# Mutating a nanobody against a Bacteroidota response regulator

The target is a response regulator from Bacteroidota, or possibly one domain of it.

Target sequence: MYRNTTAAKTLNCITDIKLIMDKNRIVLLADDDEDDRFIFQEALADVDPSVVFFSSNNGCEALERLGTRGFSPDIIFMDINMPVMNGIECLKKIKESKNYNKIPVIMYSTSGNDDARQECINLGANGFIQKPFSMMKMRDEIKNAMDSLSE

Starting nanobody: EVQLQASGGGLVQAGGSLRLSCAASGRIDSRYTMAWFRQAPGKEREFVTAILLANGSTSYTDSVKGRFTISRDNAKNTVYLEMNSLKPEDTAVYYCATSSNYYGSLELLPSDLQYWGQGTQVTVSS

Folding the sequences together gives this model.
């Protein structure tokens, strides 16, 4: 489940959405677990309700969204364990692409596994966090990551 | 390139206090996390505490919580470690280190840090 800024009835839907996306931070989450996506979205809204949020269920969906005309996220949170294309495979494709390799990617895992952590950083990830088990901790992680990577 | 200079170590009685400083120079900005590690004789370097320069968010290893406080002065590119209620087990060489990668609530490993300062000795006598 994800949330975009809802346009008012009087707005030009396509033009107004592009203006909002151009002015606001854009976050993409790739995570196959519906509960994890929901917790992330709710925590993100608490941190900054102006952020435009998108989610994908796996690496392939994330790459398809990145290929969408006009879509340019400011930060990607990427779960490692996903079906179809896992997060490490997706990270590698993103960082090998001249179109996407500058987008900050924070890897997001249930485990603090040292080998996976080092592998992700070596592939160009900009961080690695362990999935929190509470909304409060999730909010703190999102806020700190956003503050760290802000312009 | 970032250069780090740690200072403030010394000899202190158990229960005493010390303040360490780590001055950073070079290409450092708000993305960086500044951390303190320590290495006791015969042991590996271990994480003590860290602070995110962007917003001052801190983390501590359990054994120092309530006794140690990390703080920052971004105008001076310096972080401080206030060490109170020192115990003989705190005896170690203390190192400051930094990384531009974000690790959240994870305790940092030495391999996570990109730049290291020289150590400063802290000795706590019983």
């Amino acid at each position: 489940m994800y949330r975009n800024t809802t346009a008012a009835k009087t707005l030009n839907c396509i033009t107004d959405i592009k203006l909002i996306m151009d002015k606001n931070r854009i976050v993409l989450l790739a995570d196959d677990d519906e509960d994890d996506r929901f917790i992330f979205q709710e925590a993100l809204a608490d941190v900054d309700p102006s952020v435009v949020f998108f989610s994908s269920n796996n690496g392939c969906e994330a790459l398809e969204r990145l290929g969408t005309r006009g879509f340019s996220p400011d930060i990607i949170f990427m779960d490692i364990n996903m079906p179809v294309m896992n997060g490490i495979e997706c990270l590698k494709k993103i960082k090998e692409s001249k179109n996407y390799n500058k987008i900050p990617v924070i890897m997001y895992s249930t485990s603090g596994n040292d080998d996976a952590r080092q592998e992700c950083i070596n592939l160009g990830a900009n961080g690695f966090i362990q999935k929190p088990f509470s909304m409060m901790k999730m909010r703190d992680e999102i806020k700190n990551a956003m503050d760290s990577l802000s312009e | 390139e970032v250069q780090l200079q740690a200072s403030g170590g010394g000899l202190v009685q158990a229960g005493g206090s010390l303040r360490l400083s780590c001055a950073a120079s070079g290409r450092i900005d708000s993305r960086y996390t500044m951390a303190w590690f320590r290495q006791a004789p015969g042991k590996e370097r271990e994480f003590v505490t860290a602070i995110l320069l962007a917003n001052g968010s801190t983390s501590y290893t359990d054994s120092v919580k309530g006794r140690f406080t990390i703080s920052r002065d971004n105008a001076k590119n310096t972080v401080y470690l206030e060490m109170n209620s020192l115990k003989p087990e705190d005896t170690a060489v203390y190192y400051c280190a930094t990384s531009s990668n974000y690790y959240g609530s994870l305790e940092l490993l030495p391999s996570d840090l990109q730049y290291w300062g020289q150590g400063t000795q802290v000795t706590v006598s019983s």

The site on the target is a strand (Gly127 to Ile129) and two helices, one bearing Asp114, Arg117 and Ile121, the other Glu141, Asn144 and Asp147. The nanobody's CDR3 loop reaches all three, while CDR2 meets the second helix. All structures and outcomes here come from computational prediction and assessment of the interface, and none is measured.

## Step 1: A54F and N55S

With A54F and N55S in CDR2, the design ranks far lower than the starting nanobody. Binder Ala54 and Asn55 originally rest against target Asp147, with Asn55 hydrogen-bonding to it and to Asn144. The variant has no reliable pose; added bulk or lost hydrogen bonds could be responsible.

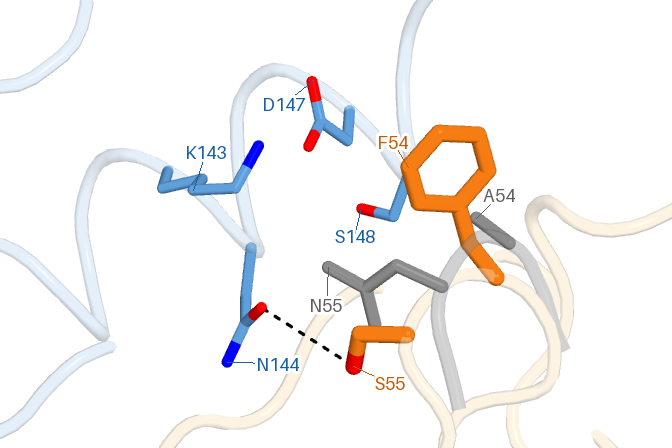
A54F and N55S near target Asn144 and Asp147, with old side chains gray, new ones orange and target residues blue. Each close-up shows one of several predicted models, with close polar atoms joined by dashes; the description keeps to bonds found in a majority of the models.

## Step 2: N55K

N55K alone is predicted to impair binding severely. Lysine might seem a natural partner for target Asp147, but no dependable pose emerges. It is probably too long to reproduce asparagine's hydrogen bonds.

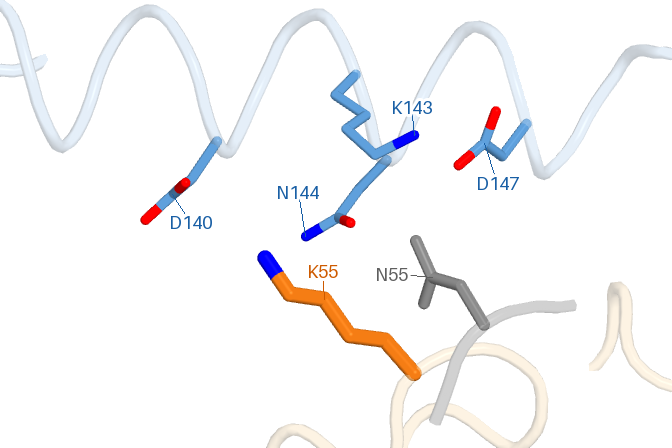
N55K beside target Lys143, Asn144 and Asp147.

## Step 3: N101L and Y103F

N101L and Y103F in CDR3 improve the modelled interface, making this design the current lead. Both positions keep their neighbours: binder Leu101 lies against target Ile121 and Asn126, and binder Phe103 against target Arg117, Ile121 and Phe128. Less polar side chains plausibly suit the hydrophobic patch around Ile121, though this step cannot separate the two mutations.

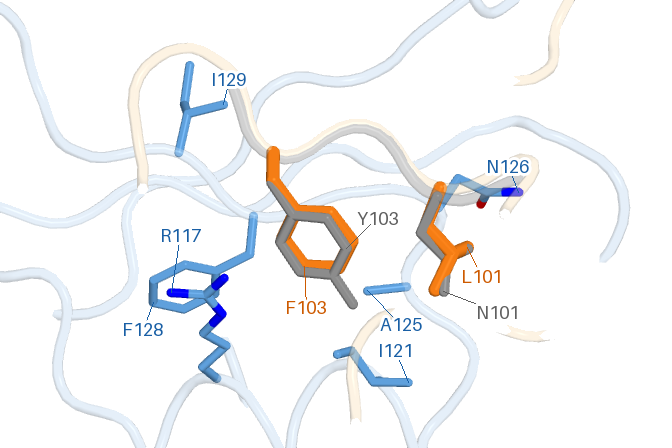
N101L and Y103F with target Arg117, Ile121, Asn126 and Phe128.

## Step 4: L108E

L108E in CDR3 ranks lower than the current lead. Leucine only grazes target Arg117, and glutamate finds no lasting partner despite its complementary charge. Binder Gly104 gains a backbone hydrogen bond to target Phe128, but binder Glu107 loses its bond to Arg117 and binder Leu106 leaves the strand, suggesting an indirect effect on the loop.

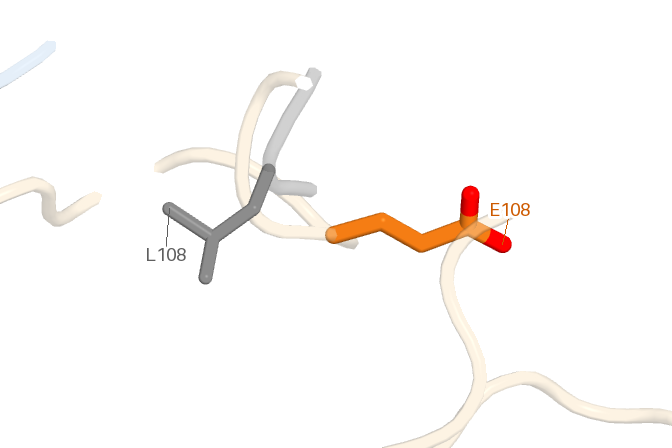
L108E, with the old binder laid onto the new pose.

## Step 5: Y102S and L106I

The modelled interface deteriorates sharply with Y102S and L106I, leaving no trustworthy pose. In the current lead, binder Tyr102 pairs its backbone with target Asn126 and Phe128, sits against Ile129, Asn144 and Ala145, and hydrogen-bonds to Glu141. Serine would probably leave that space unfilled, while isoleucine may disturb binder Leu106's fit along the strand.

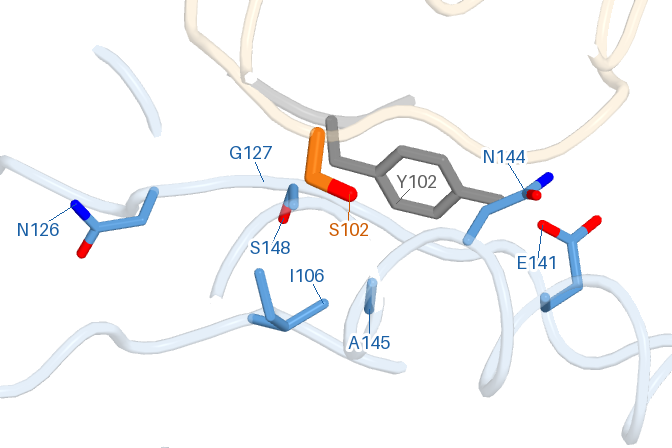
Y102S amid target Asn126, Glu141, Asn144 and Ala145.

## Step 6: Y102P

Y102P ranks far lower, and the nanobody cannot be placed with confidence. Proline lacks both the aromatic ring and the backbone NH, so it likely compromises packing as well as pairing with the target strand.

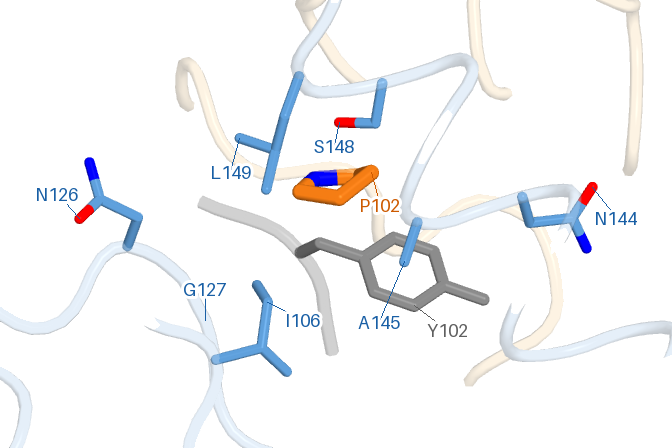
Y102P laid onto the earlier pose, near target Asn126, Asn144 and Ala145.

## Step 7: Y102V

Y102V is predicted to impair binding greatly, again without a reliable pose. Valine is hydrophobic and keeps the backbone NH, which suggests that this position also needs the reach of a ring.

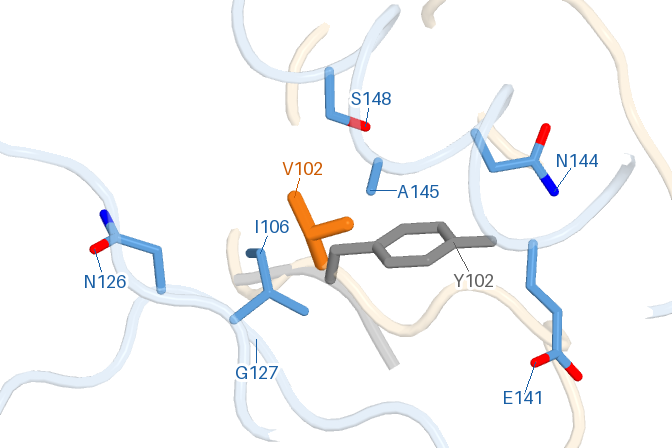
Y102V facing target Glu141, Asn144 and Ala145.

## Step 8: S105T and L106V

Together, S105T and L106V in CDR3 rank lower. Binder Thr105 keeps the backbone hydrogen bond to target Glu141 but trades serine's side-chain bond there for one to the backbone of target Gln130. The shorter binder Val106 no longer reaches target Phe128 and Ile129. Either change could account for the decline.

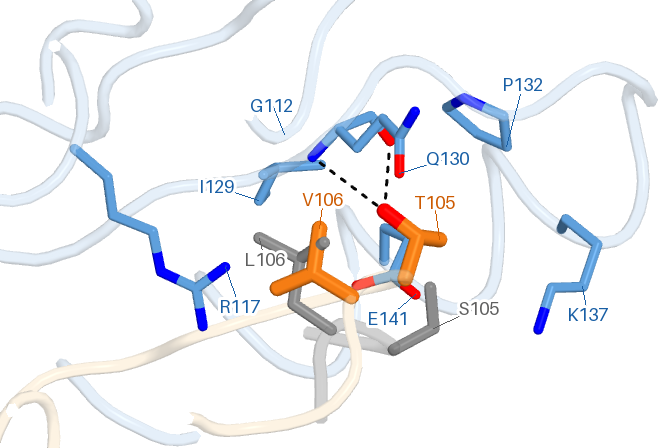
S105T and L106V with target Arg117, Ile129, Gln130 and Glu141.

## Step 9: Y102F and L109Y

Y102F and L109Y are predicted to improve binding, and both join the current lead. Binder Phe102 gives up the hydrogen bond to target Glu141, keeps its backbone pairing, and extends its packing to target Ile106 and Ser148. The ring therefore seems to matter more than the hydroxyl. Binder Tyr109 lies against target Asp114 and Arg117, as leucine does.

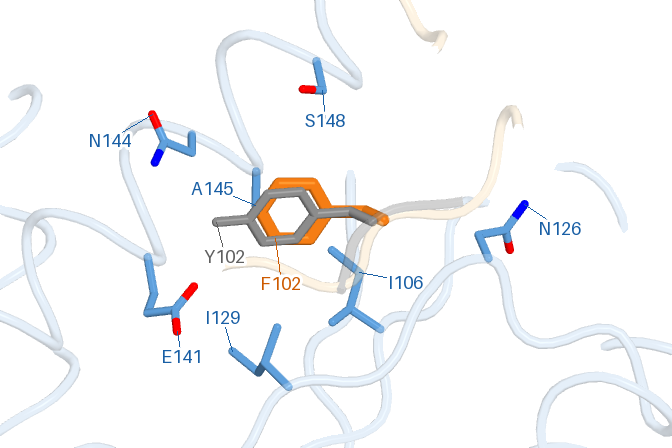
Y102F among target Ile106, Ile129, Glu141 and Ala145.

## Step 10: L101N

The reversion L101N makes the modelled interface deteriorate markedly. Asparagine still touches target Ile121 and Asn126, but binder Ser105 loses a hydrogen bond to target Glu141 and binder Leu106 loses its strand contacts. This isolates leucine's value, probably as a nonpolar cover for Ile121.

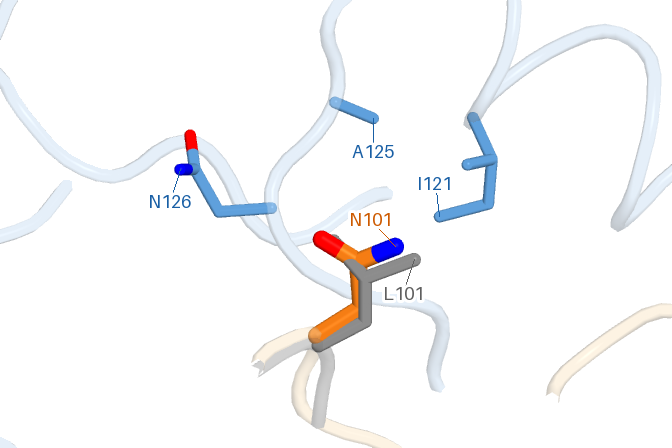
L101N beside target Ile121, Ala125 and Asn126.

## Step 11: L108F

L108F ranks higher and is carried forward. The new ring only brushes target Arg117. Binder Gly104 gains a backbone hydrogen bond to target Phe128 and binder Ser111 settles against target Gln118, while binder Leu106 and Phe102 lose some packing. The Gly104 bond also appears in lower-ranking variants, so the contacts do not clearly explain the gain.

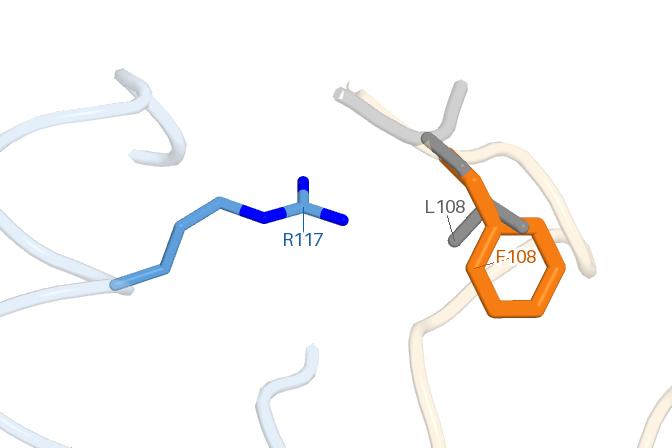
L108F near target Arg117.

## Step 12: L101F and Y109I

L101F with Y109I leaves the ranking about level, and neither is kept. Binder Phe101 spreads onto target Cys120, Ala125, Gly127 and Phe128, but binder Phe103 loses target Ile121, and binder Ile109 lacks tyrosine's contact with target Arg117. Gains and losses may cancel.

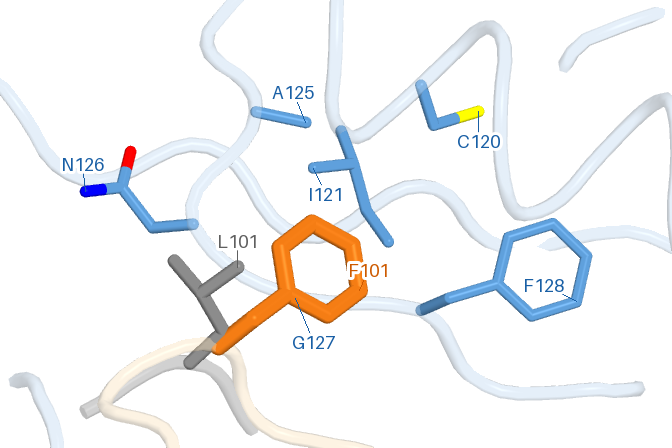
L101F with target Cys120, Ile121, Ala125 and Phe128.

## Step 13: Y109L

Predicted binding is essentially unchanged by Y109L, so tyrosine stays. Leucine retains contact with target Arg117 but not Asp114. This tolerance suggests that Y102F supplies most of the gain in step 9.

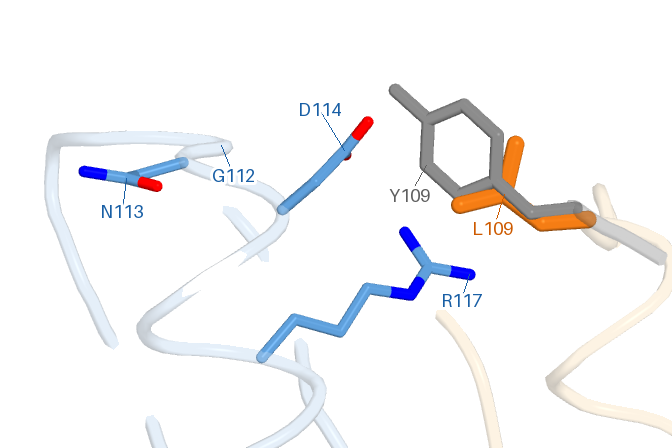
Y109L beside target Asp114 and Arg117.

## Step 14: L52R and F102Q

L52R and F102Q rank far lower, with no dependable pose. In the current lead, CDR2's Leu52 leans on target Asn144 and Ser148, and binder Phe102 meets the same helix. Polar replacements probably spoil this packing, though their separate effects are unknown.

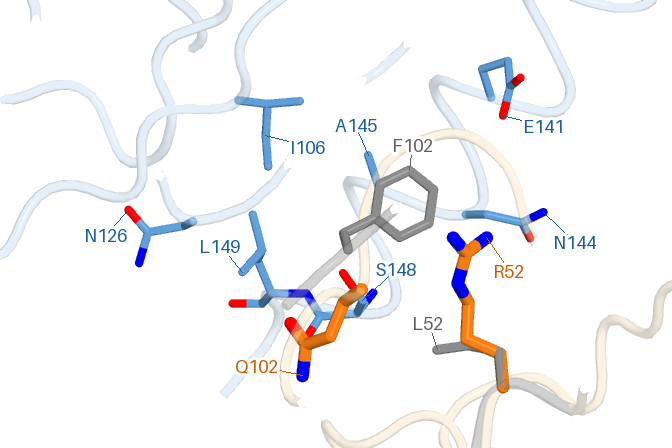
L52R and F102Q laid onto the earlier pose, near target Asn144, Ala145 and Ser148.

## Step 15: N55S

With N55S alone, the modelled interface deteriorates severely. Serine still touches target Asp147 but makes neither of asparagine's hydrogen bonds, to Asn144 and Asp147, and binder Ala54 loses contact too. The amide's length and geometry appear important, consistent with steps 1 and 2.

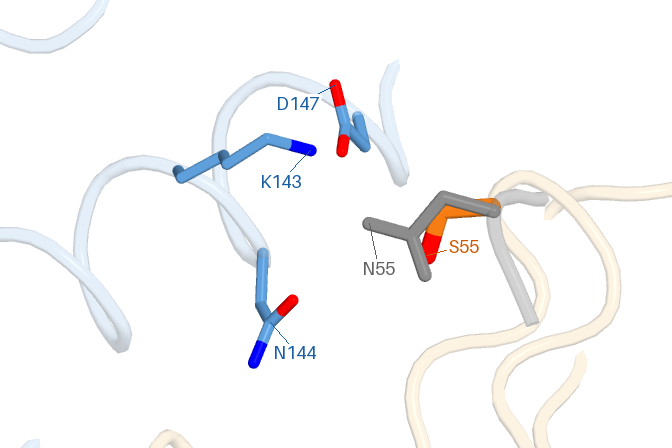
N55S next to target Lys143, Asn144 and Asp147.

## Step 16: F103Y and F108W

F103Y and F108W are predicted to impair binding strongly. Binder Tyr103 loses contact with target Phe128, as does the backbone of binder Gly104, and binder Trp108 finds no steady partner. The added hydroxyl may suit the hydrophobic patch poorly, or the larger tryptophan may shift the loop.

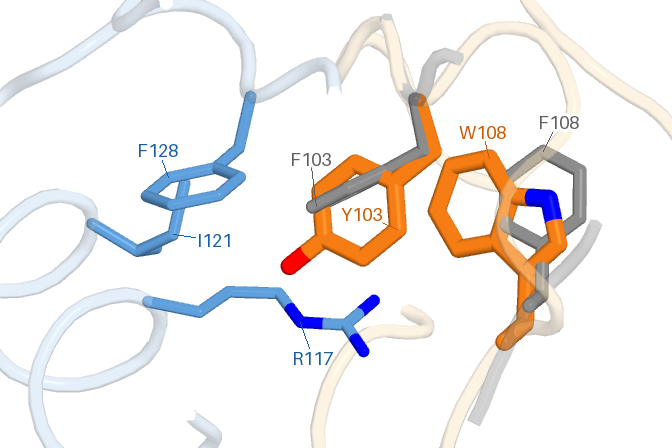
F103Y and F108W with target Arg117, Ile121 and Phe128.

## Step 17: G104K and D112H

The CDR3 pair G104K and D112H ranks much lower and cannot be reliably positioned. Lysine adds bulk where binder Gly104 meets the backbone of target Phe128. Histidine removes the charge behind binder Asp112's salt bridge to target Arg117. Either could be costly.

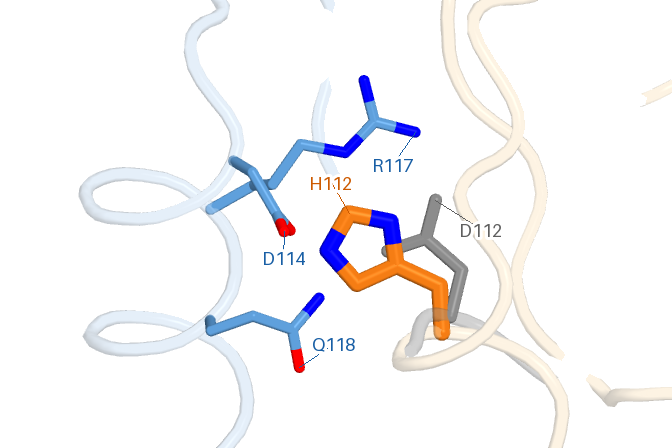
D112H laid onto the earlier pose, near target Asp114, Arg117 and Gln118.

## Step 18: N55L and L101G

Under N55L and L101G the modelled interface deteriorates greatly, and no credible pose remains. Leucine cannot make asparagine's side-chain hydrogen bonds to target Asn144 and Asp147, and glycine has nothing to cover target Ile121, so both may contribute.

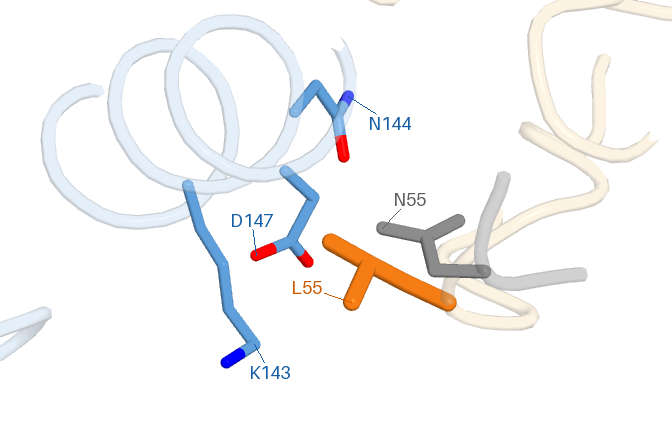
N55L beside target Asn144 and Asp147.

## The resulting design

The best design is that of step 11, carrying N101L, Y102F, Y103F, L108F and L109Y. It ranks far higher than the start, and its interface is predicted with confidence.

Final sequence: EVQLQASGGGLVQAGGSLRLSCAASGRIDSRYTMAWFRQAPGKEREFVTAILLANGSTSYTDSVKGRFTISRDNAKNTVYLEMNSLKPEDTAVYYCATSSLFFGSLEFYPSDLQYWGQGTQVTVSS

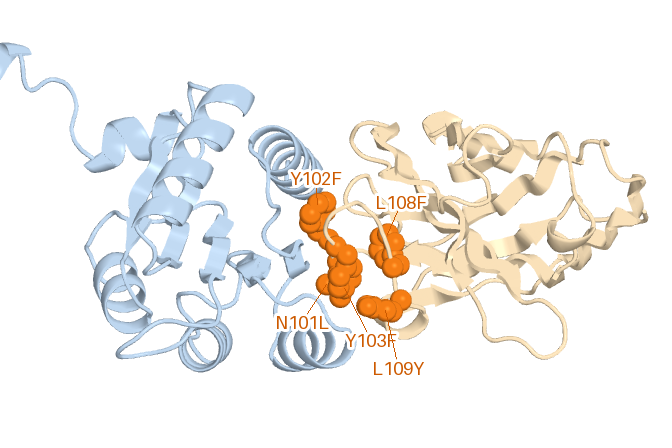
The final complex, with the target pale blue, the binder pale orange and mutated side chains as orange spheres.

## What this target wants

The predictions favor a CDR3 that pairs its backbone with target Asn126 and Phe128 and covers the surrounding surface with hydrophobic side chains. That means leucine or possibly phenylalanine at binder position 101, an aromatic ring at 102, and probably phenylalanine at 103. Phenylalanine is also favored at 108, for unclear reasons, while 109 accepts tyrosine or leucine.

Polar contacts flank this core. Binder Asn55 hydrogen-bonds to target Asn144 and Asp147, and binder Asp112 forms a salt bridge with target Arg117. Keeping Asn55 is well supported, whereas the case for binder Leu52, Gly104, Ser105, Leu106 and Asp112 rests on paired mutations.

In the binder, the predictions disfavor replacing Asn55, removing the ring at 102, returning to asparagine at 101, and placing glutamate at 108.